A tryptophan in a loop of an esterase from Streptococcus pseudoporcinus marks one end of the site considered here. Beside it lies a hydrophobic surface built from helices and strands, including one strand whose backbone is available for pairing. None of the binders below has been made or assayed; their structures and binding effects are all computed.

Target sequence: MVDTFTNLKTHFFALPYTKKKRRVRVLLPNNSSEKNAVNYPVLYMHDGQNLLFDQESFSGNSWKIIESLQAQVFPDIIVVAIDHADTYRLREYAPFPFEKVIPHAVPKDGGNGQDYAKWVVTELKPFIDLNYRTKKDFEHSFLAGSSMGGLITAYTAAQYPNVFGGLGIFSIAS

Starting minibinder, 68 residues: MKKKEGKIKVPPRSKPTEERVGIGLLLVELFLNIVFADSDDEEEMERIRREARESLSSEKGVFETTVN

The predicted pose of the binder on its target:
């Protein structure tokens, strides 16, 4: 009795630092519409295009979040997939000018990483917590990403140390 | 030489709950889905799952791995 079409919600946000729209999708636990009094932990993931479906993924292989959750060996969790900025991805995930760490990939004046992290913490998360049955506290809020997505995850956690109580920081070089 | 590294951090303020450990294991599974997308090295994947479970269940609540 699971309706997979009602489990995935799509939102568009105007980013305050670019004025461009950002797609954010929310994947709800199976049966969450039937469980009115249940609140869930929340996993925010950068690079949302790589998370759900192979066809939209950069490599053609998604992270298989839907398949992994269907195995039902993990707790029910709300997943918030934040699309990256396409051709501006590295700029948006760059909180500092660190040319010596990632040469040729980061603008000299730094990127929009500080604005992006601020938007996630001060606008996106409050919106999610208001509109979905979340456990909004530190210990139930998770943030994850890979490569530059991992870097912005680490930056966000350091800058906002009381918001995300669990981090997934992946370095996948290939 | 390729390096593949996953880090899961759970603050050490208290022992991890079963729920938090399970979410950490979900993140490990996502990591495995990408790292082993073109491989079926089930023995290595199971080793990583086992080590992650042990690490995430400890008082530190941290998982780190490097695949070279």
């Amino acid at each position: 009795m699971v309706d997979t079409f009602t489990n995935l919600k799509t939102h568009f946000f105007a980013l305050p630092y670019t004025k461009k729209k950002r797609r954010v999708r929310v994947l709800l636990p199976n049966n969450s519409s039937e469980k009115n009094a249940v609140n869930y932990p929340v996993l925010y993931m950068h690079d949302g295009q790589n998370l759900l479906f192979d066809q939209e993924s950069f490599s053609g292989n998604s992270w298989k979040i839907i398949e992994s959750l269907q195995a039902q060996v993990f707790p029910d969790i709300i997943v918030v997939a934040i699309d990256h900025a396409d051709t501006y991805r590295l700029r948006e995930y760059a909180p500092f000018p660190f040319e010596k760490v990632i040469p040729h990939a980061v603008p000299k004046d730094g990127g929009n990483g500080q604005d992006y992290a601020k938007w996630v913490v001060t606008e996106l998360k409050p919106f999610i917590d208001l509109n979905y049955r979340t456990k909004k506290d530190f210990e139930h809020s998770f943030l994850a990403g890979s490569s530059m997505g991992g870097l912005i995850t680490a930056y966000t956690a350091a800058q906002y140390p009381n918001v995300f109580g669990g981090l997934g920081i992946f370095s996948i070089a290939s | 030489m390729k390096k593949k590294e996953g880090k899961i951090k759970v603050p050490p303020r208290s022992k991890p709950t079963e729920e938090r450990v399970g979410i950490g294991l979900l993140l490990v599974e996502l990591f495995l889905n990408i790292v082993f997308a073109d491989s079926d090295d089930e023995e290595e994947m199971e080793r990583i799952r086992r080590e992650a479970r042990e690490s995430l269940s400890s008082e530190k609540g941290v998982f780190e791995t490097t695949v070279n």

The binder pairs a short strand with target L167 to S171 and lays a helix across target F142, F74 and the tryptophan, W63. Each mutant is built from the best design so far, the incumbent, and compared with it. All changes are in the binder.

Were the binder to take on E29->V and A37->V, the predicted result would be a large loss of binding. Originally, E29 rests on target F74 and A37 on target N61. The mutant has no reliable pose, so its contacts cannot explain the loss, and it is set aside.

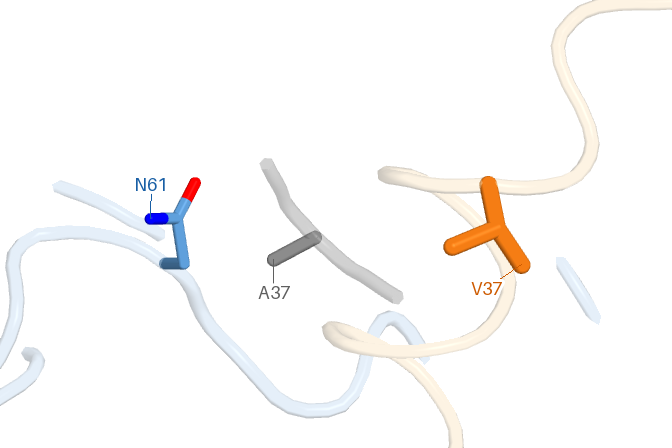
A37->V near target N61, with the mutant laid onto the earlier pose, the old side chain gray, the new one orange and the target blue. Each close-up shows one of several predicted models, with close polar atoms joined by dashes; the discussion ignores those that don't recur across predictions.

For K7->Y with A37->V, modelled binding is higher. The tyrosine keeps the strand's backbone hydrogen bond to target I169 and adds packing against it, while V37 still meets target N61. Extra nonpolar contact may account for the gain, which comes even though binder R20 loses hydrogen bonds to the target backbone. Since V37 is tolerated here, E29->V is the likelier cause of the previous loss. Both changes enter the incumbent.

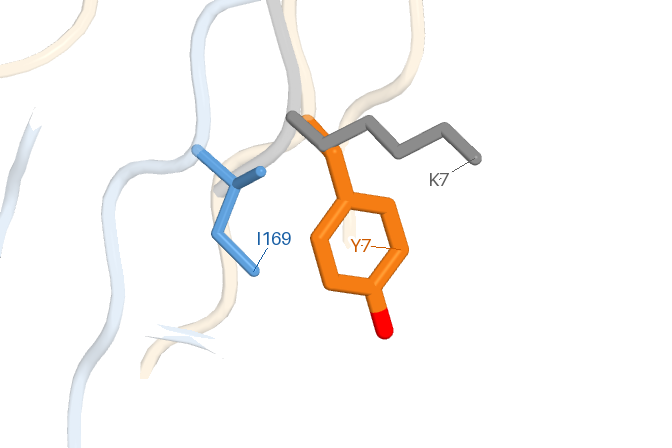
K7->Y beside target I169.

The binder with E5->K and I34->Q is expected to bind more avidly than the incumbent. Position 5 keeps its backbone bond to target S171. At the end of the helix, Q34 gives up isoleucine's contact with target F170, still packs on W63 and I172, and hydrogen-bonds to the backbone of N61 and S62. An amide plausibly suits this border between hydrophobic surface and loop, although neither change is tested alone. Both are kept.

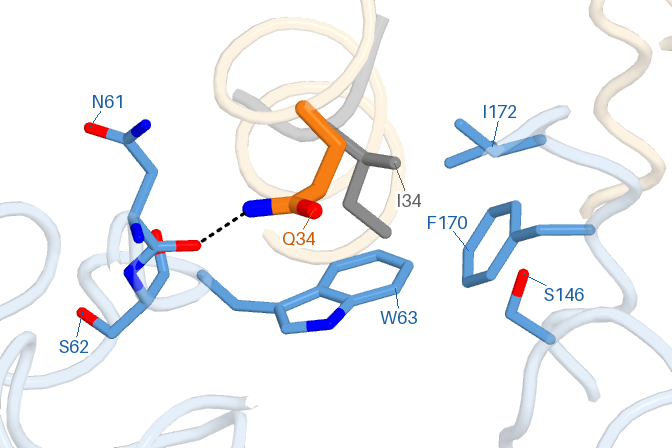
I34->Q among target N61, S62, W63, F170 and I172.

P12->L renders the binder more potent in the prediction. The proline only grazes target E139, and the leucine only grazes F142, G165 and G166. More strikingly, the strand pairing slides by two residues: binder K5, Y7 and K9 now bond to target A173, S171 and I169, respectively. Removing proline's rigid ring may permit a better register, meaning the alignment of one strand with the other. This mutant becomes the incumbent.

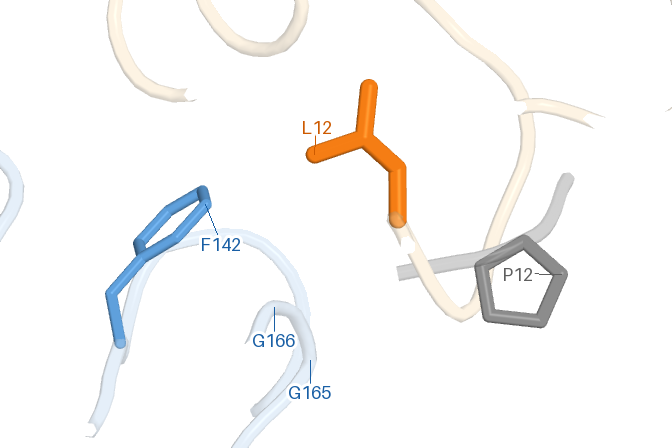
P12->L near target F142, G165 and G166, with the old binder laid onto the new pose.

Were R20->I and V37->T introduced, predicted binding would fall. In the incumbent, R20 again hydrogen-bonds to the backbone of target E139 and G165. Isoleucine packs on H140 and F142 but cannot supply those bonds, and T37 loses steady contact with target N61. The strand also slips toward its old register. Any of these could contribute, and the incumbent stands.

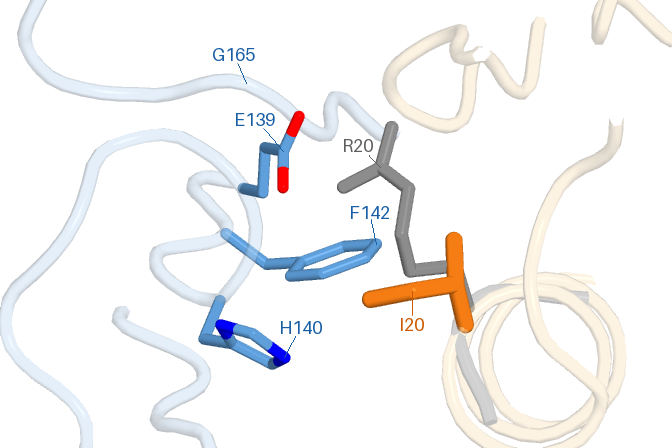
R20->I among target E139, H140, F142 and G165.

For K9->R, computed binding is about steady. Both residues hold target I169 through the backbone, so exchanging one long, positive side chain for another probably matters little. K9 stays.

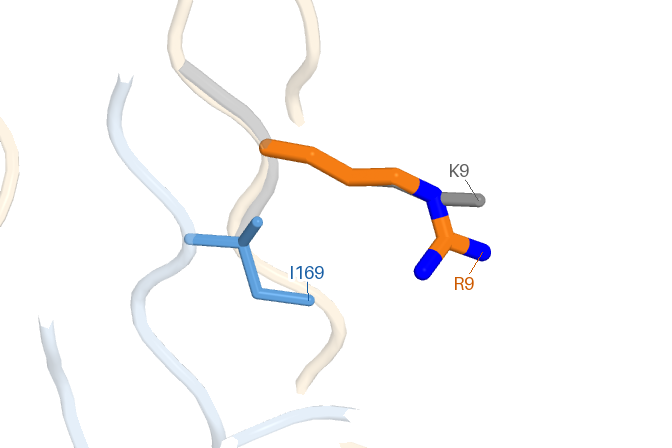
K9->R opposite target I169.

The binder with R13->E and L25->R is predicted to bind far less avidly than the incumbent. R13 packs on target F138, G165 and L167 and hydrogen-bonds to the backbone of F164 and G165. Glutamate abandons these contacts and brings its negative charge close to target E139, while the strand slips back. R25 packs on target F74, which leucine only brushes. Repulsion and lost packing at position 13 seem the likelier problem, and neither change is kept.

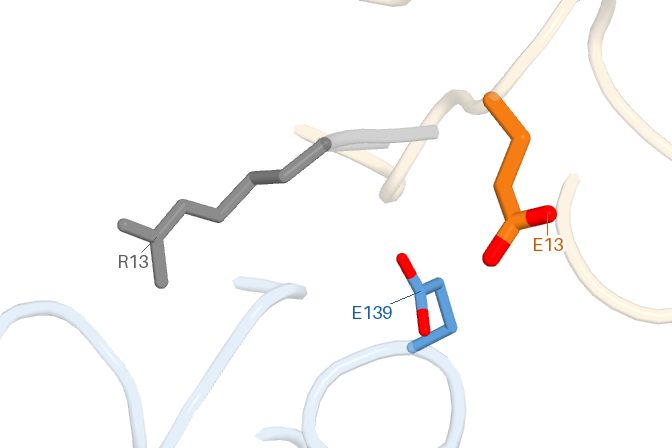
R13->E near target E139, with the old binder laid onto the new pose.

Together, K5->L and K9->I render the binder much less potent in the model. Their backbone bonds move from target A173 and I169 back to S171 and L167. I9 gains packing on L167, but binder I8 loses its contact with target F170. The hydrophobic replacements may favor the earlier, apparently poorer alignment. Both lysines remain.

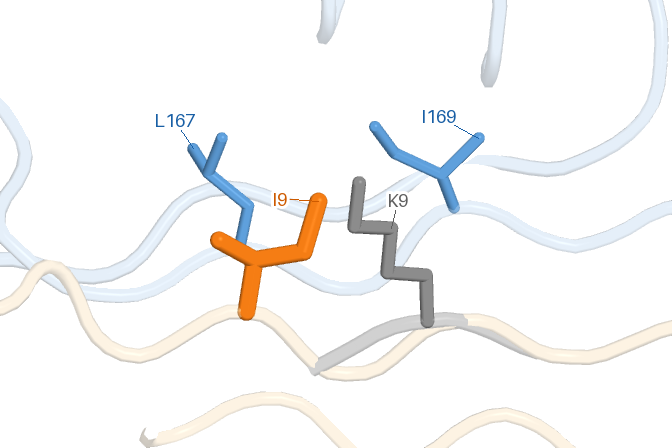
K9->I near target L167 and I169, with the old binder laid onto the new pose.

Were the binder to adopt K5->R and R20->Q, a loss of binding would be expected. Glutamine keeps the hydrogen bond to the backbone of target E139, but loses the one to G165 and the packing on F142. R5 pairs with target S171 as the old register returns. Glutamine may be too short to do all of arginine's work, though the two changes cannot be separated. The incumbent is retained.

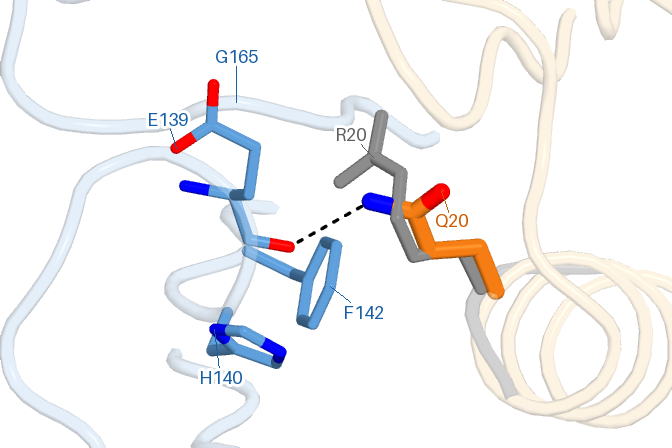
R20->Q among target E139, H140, F142 and G165.

For Y7->P with L30->S, predicted binding is much lower. Proline has no backbone NH to donate, and position 7 loses its bond to target S171. L30 packs against target M45, W63 and I65, whereas the small, polar serine reaches only W63. The mutant probably weakens both the strand and the helix contacts, and it is discarded.

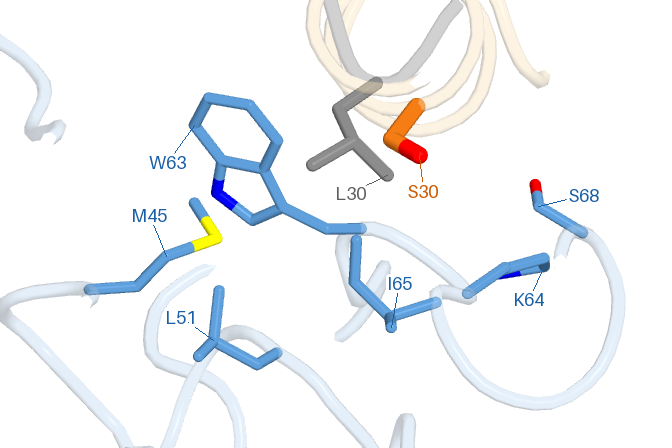
L30->S near target M45, W63 and I65.

The binder with K9->Y and R20->V should, by the prediction, bind far less avidly than the incumbent. Y9 leaves target I169 to bond with and pack on L167, as I9 did. V20 hardly reaches target E139, H140 and F142, and forms none of arginine's hydrogen bonds. Each replacement of R20 has accompanied a loss, but always with a second change and a shifted strand. K9 and R20 stay.

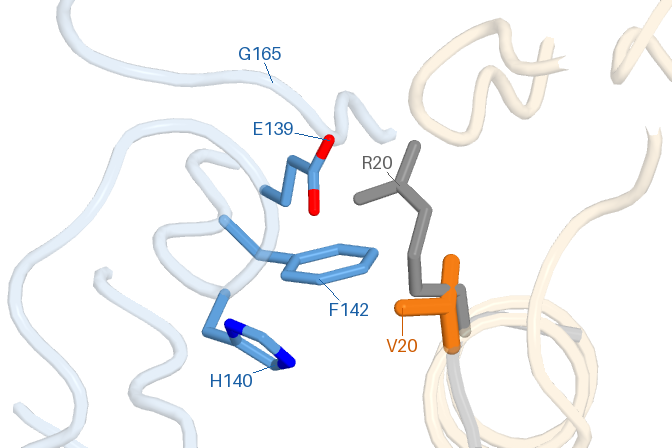
R20->V near target E139, H140, F142 and G165.

K5->E with Q34->I leaves the binder about equally potent in the model. E5 keeps the backbone bond to target A173. I34 packs on target W63 and I172 without glutamine's hydrogen bonds. This undoes a pair of changes that helped earlier, suggesting that their benefit depends on the surrounding sequence or register. The incumbent keeps K5 and Q34.

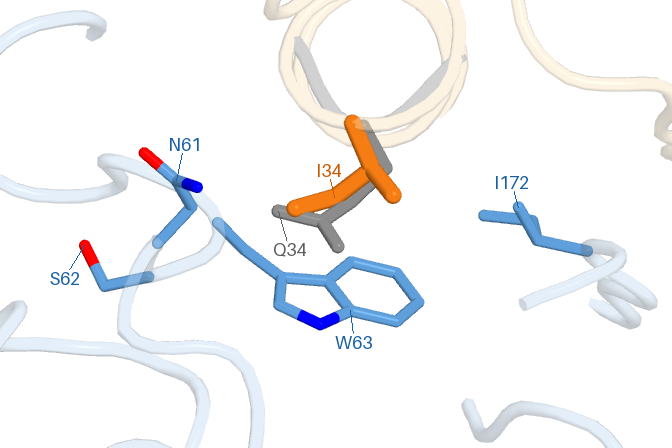
Q34->I among target N61, S62, W63 and I172.

Were L27->Y and V35->S made, the computed result would be weaker binding. L27 touches target L43 and F170. Tyrosine adds F142, A144, L167, G168 and a hydrogen bond to the backbone of L143, while S35 nearly loses valine's contact with target I172. The added contacts do not explain the loss; the ring may crowd the site, or the packing on I172 may be missed. Neither change is adopted.

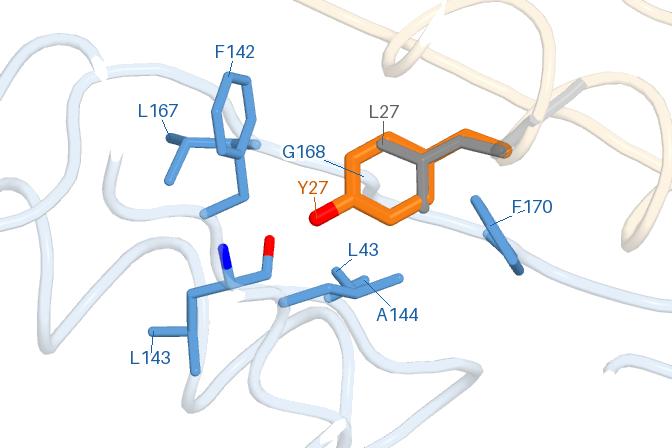
L27->Y among target L43, F142, L143, A144, L167, G168 and F170.

For R13->L with N33->M, modelled binding is roughly unchanged. Leucine preserves the packing on target F138, G165 and L167 and the backbone bond to G165, losing only the bond to F164. M33 still lies against target K64 but drops asparagine's hydrogen bonds to W63 and S68. Set beside the E13 mutant, this suggests that position 13 needs packing more than positive charge. The incumbent is unchanged.

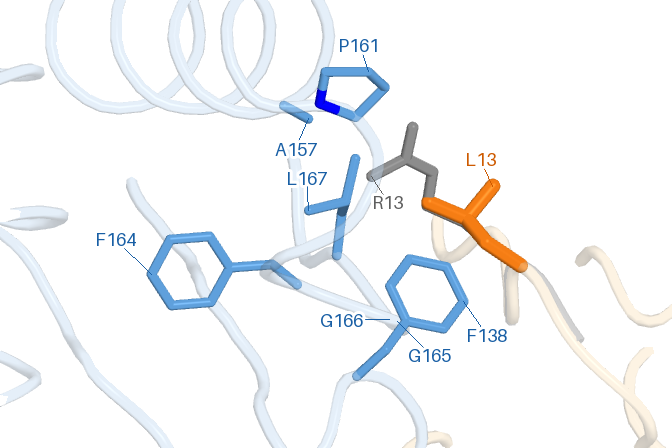
R13->L beside target F138, F164, G165 and L167.

The binder with L26->I is expected to bind about as avidly as the incumbent. Both side chains pack on target L69 and F74, and isoleucine also reaches I77. This patch seems to accept either shape, and L26 stays.

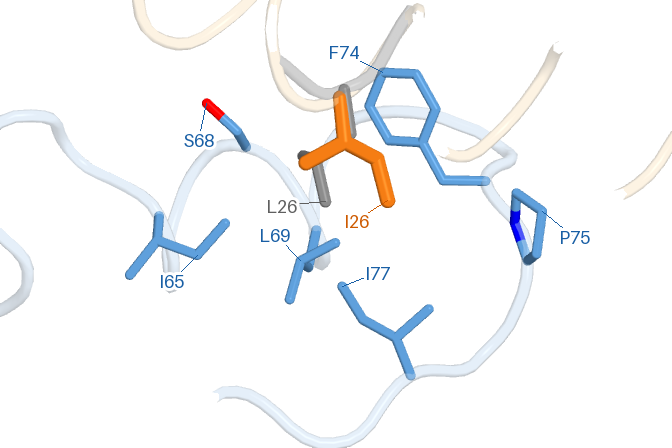
L26->I among target L69, F74 and I77.

The best design overall carries E5->K, K7->Y, P12->L, I34->Q and A37->V. It is predicted to bind far better than the starting binder, with a confidently modelled interface.

Final sequence: MKKKKGYIKVPLRSKPTEERVGIGLLLVELFLNQVFVDSDDEEEMERIRREARESLSSEKGVFETTVN

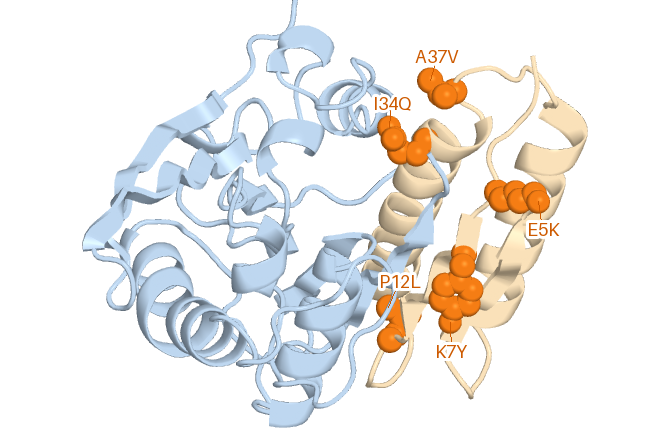
The final complex, with the target pale blue, the binder pale orange and the side chains that differ from the start as orange spheres.

The predictions favor a binder whose positions 5, 7, 9 and 11 pair through the backbone with target A173, S171, I169 and L167, with leucine rather than proline at 12. Position 9 suits lysine or arginine. Position 13 accepts arginine or leucine against target F138 and L167, and arginine is preferred at 20, where it reaches the backbone of target E139 and G165. Along the helix, the favored designs keep aliphatic side chains at 23, 26, 27, 30 and 35 against the hydrophobic surface, glutamate at 29 over target F74, and glutamine or isoleucine at 34 beside target W63.

The features to avoid, all inferred from paired changes, are proline at 7, hydrophobic residues at 9, negative charge at 13, shorter side chains at 20, valine at 29, serine at 30, and tyrosine at 27 together with serine at 35.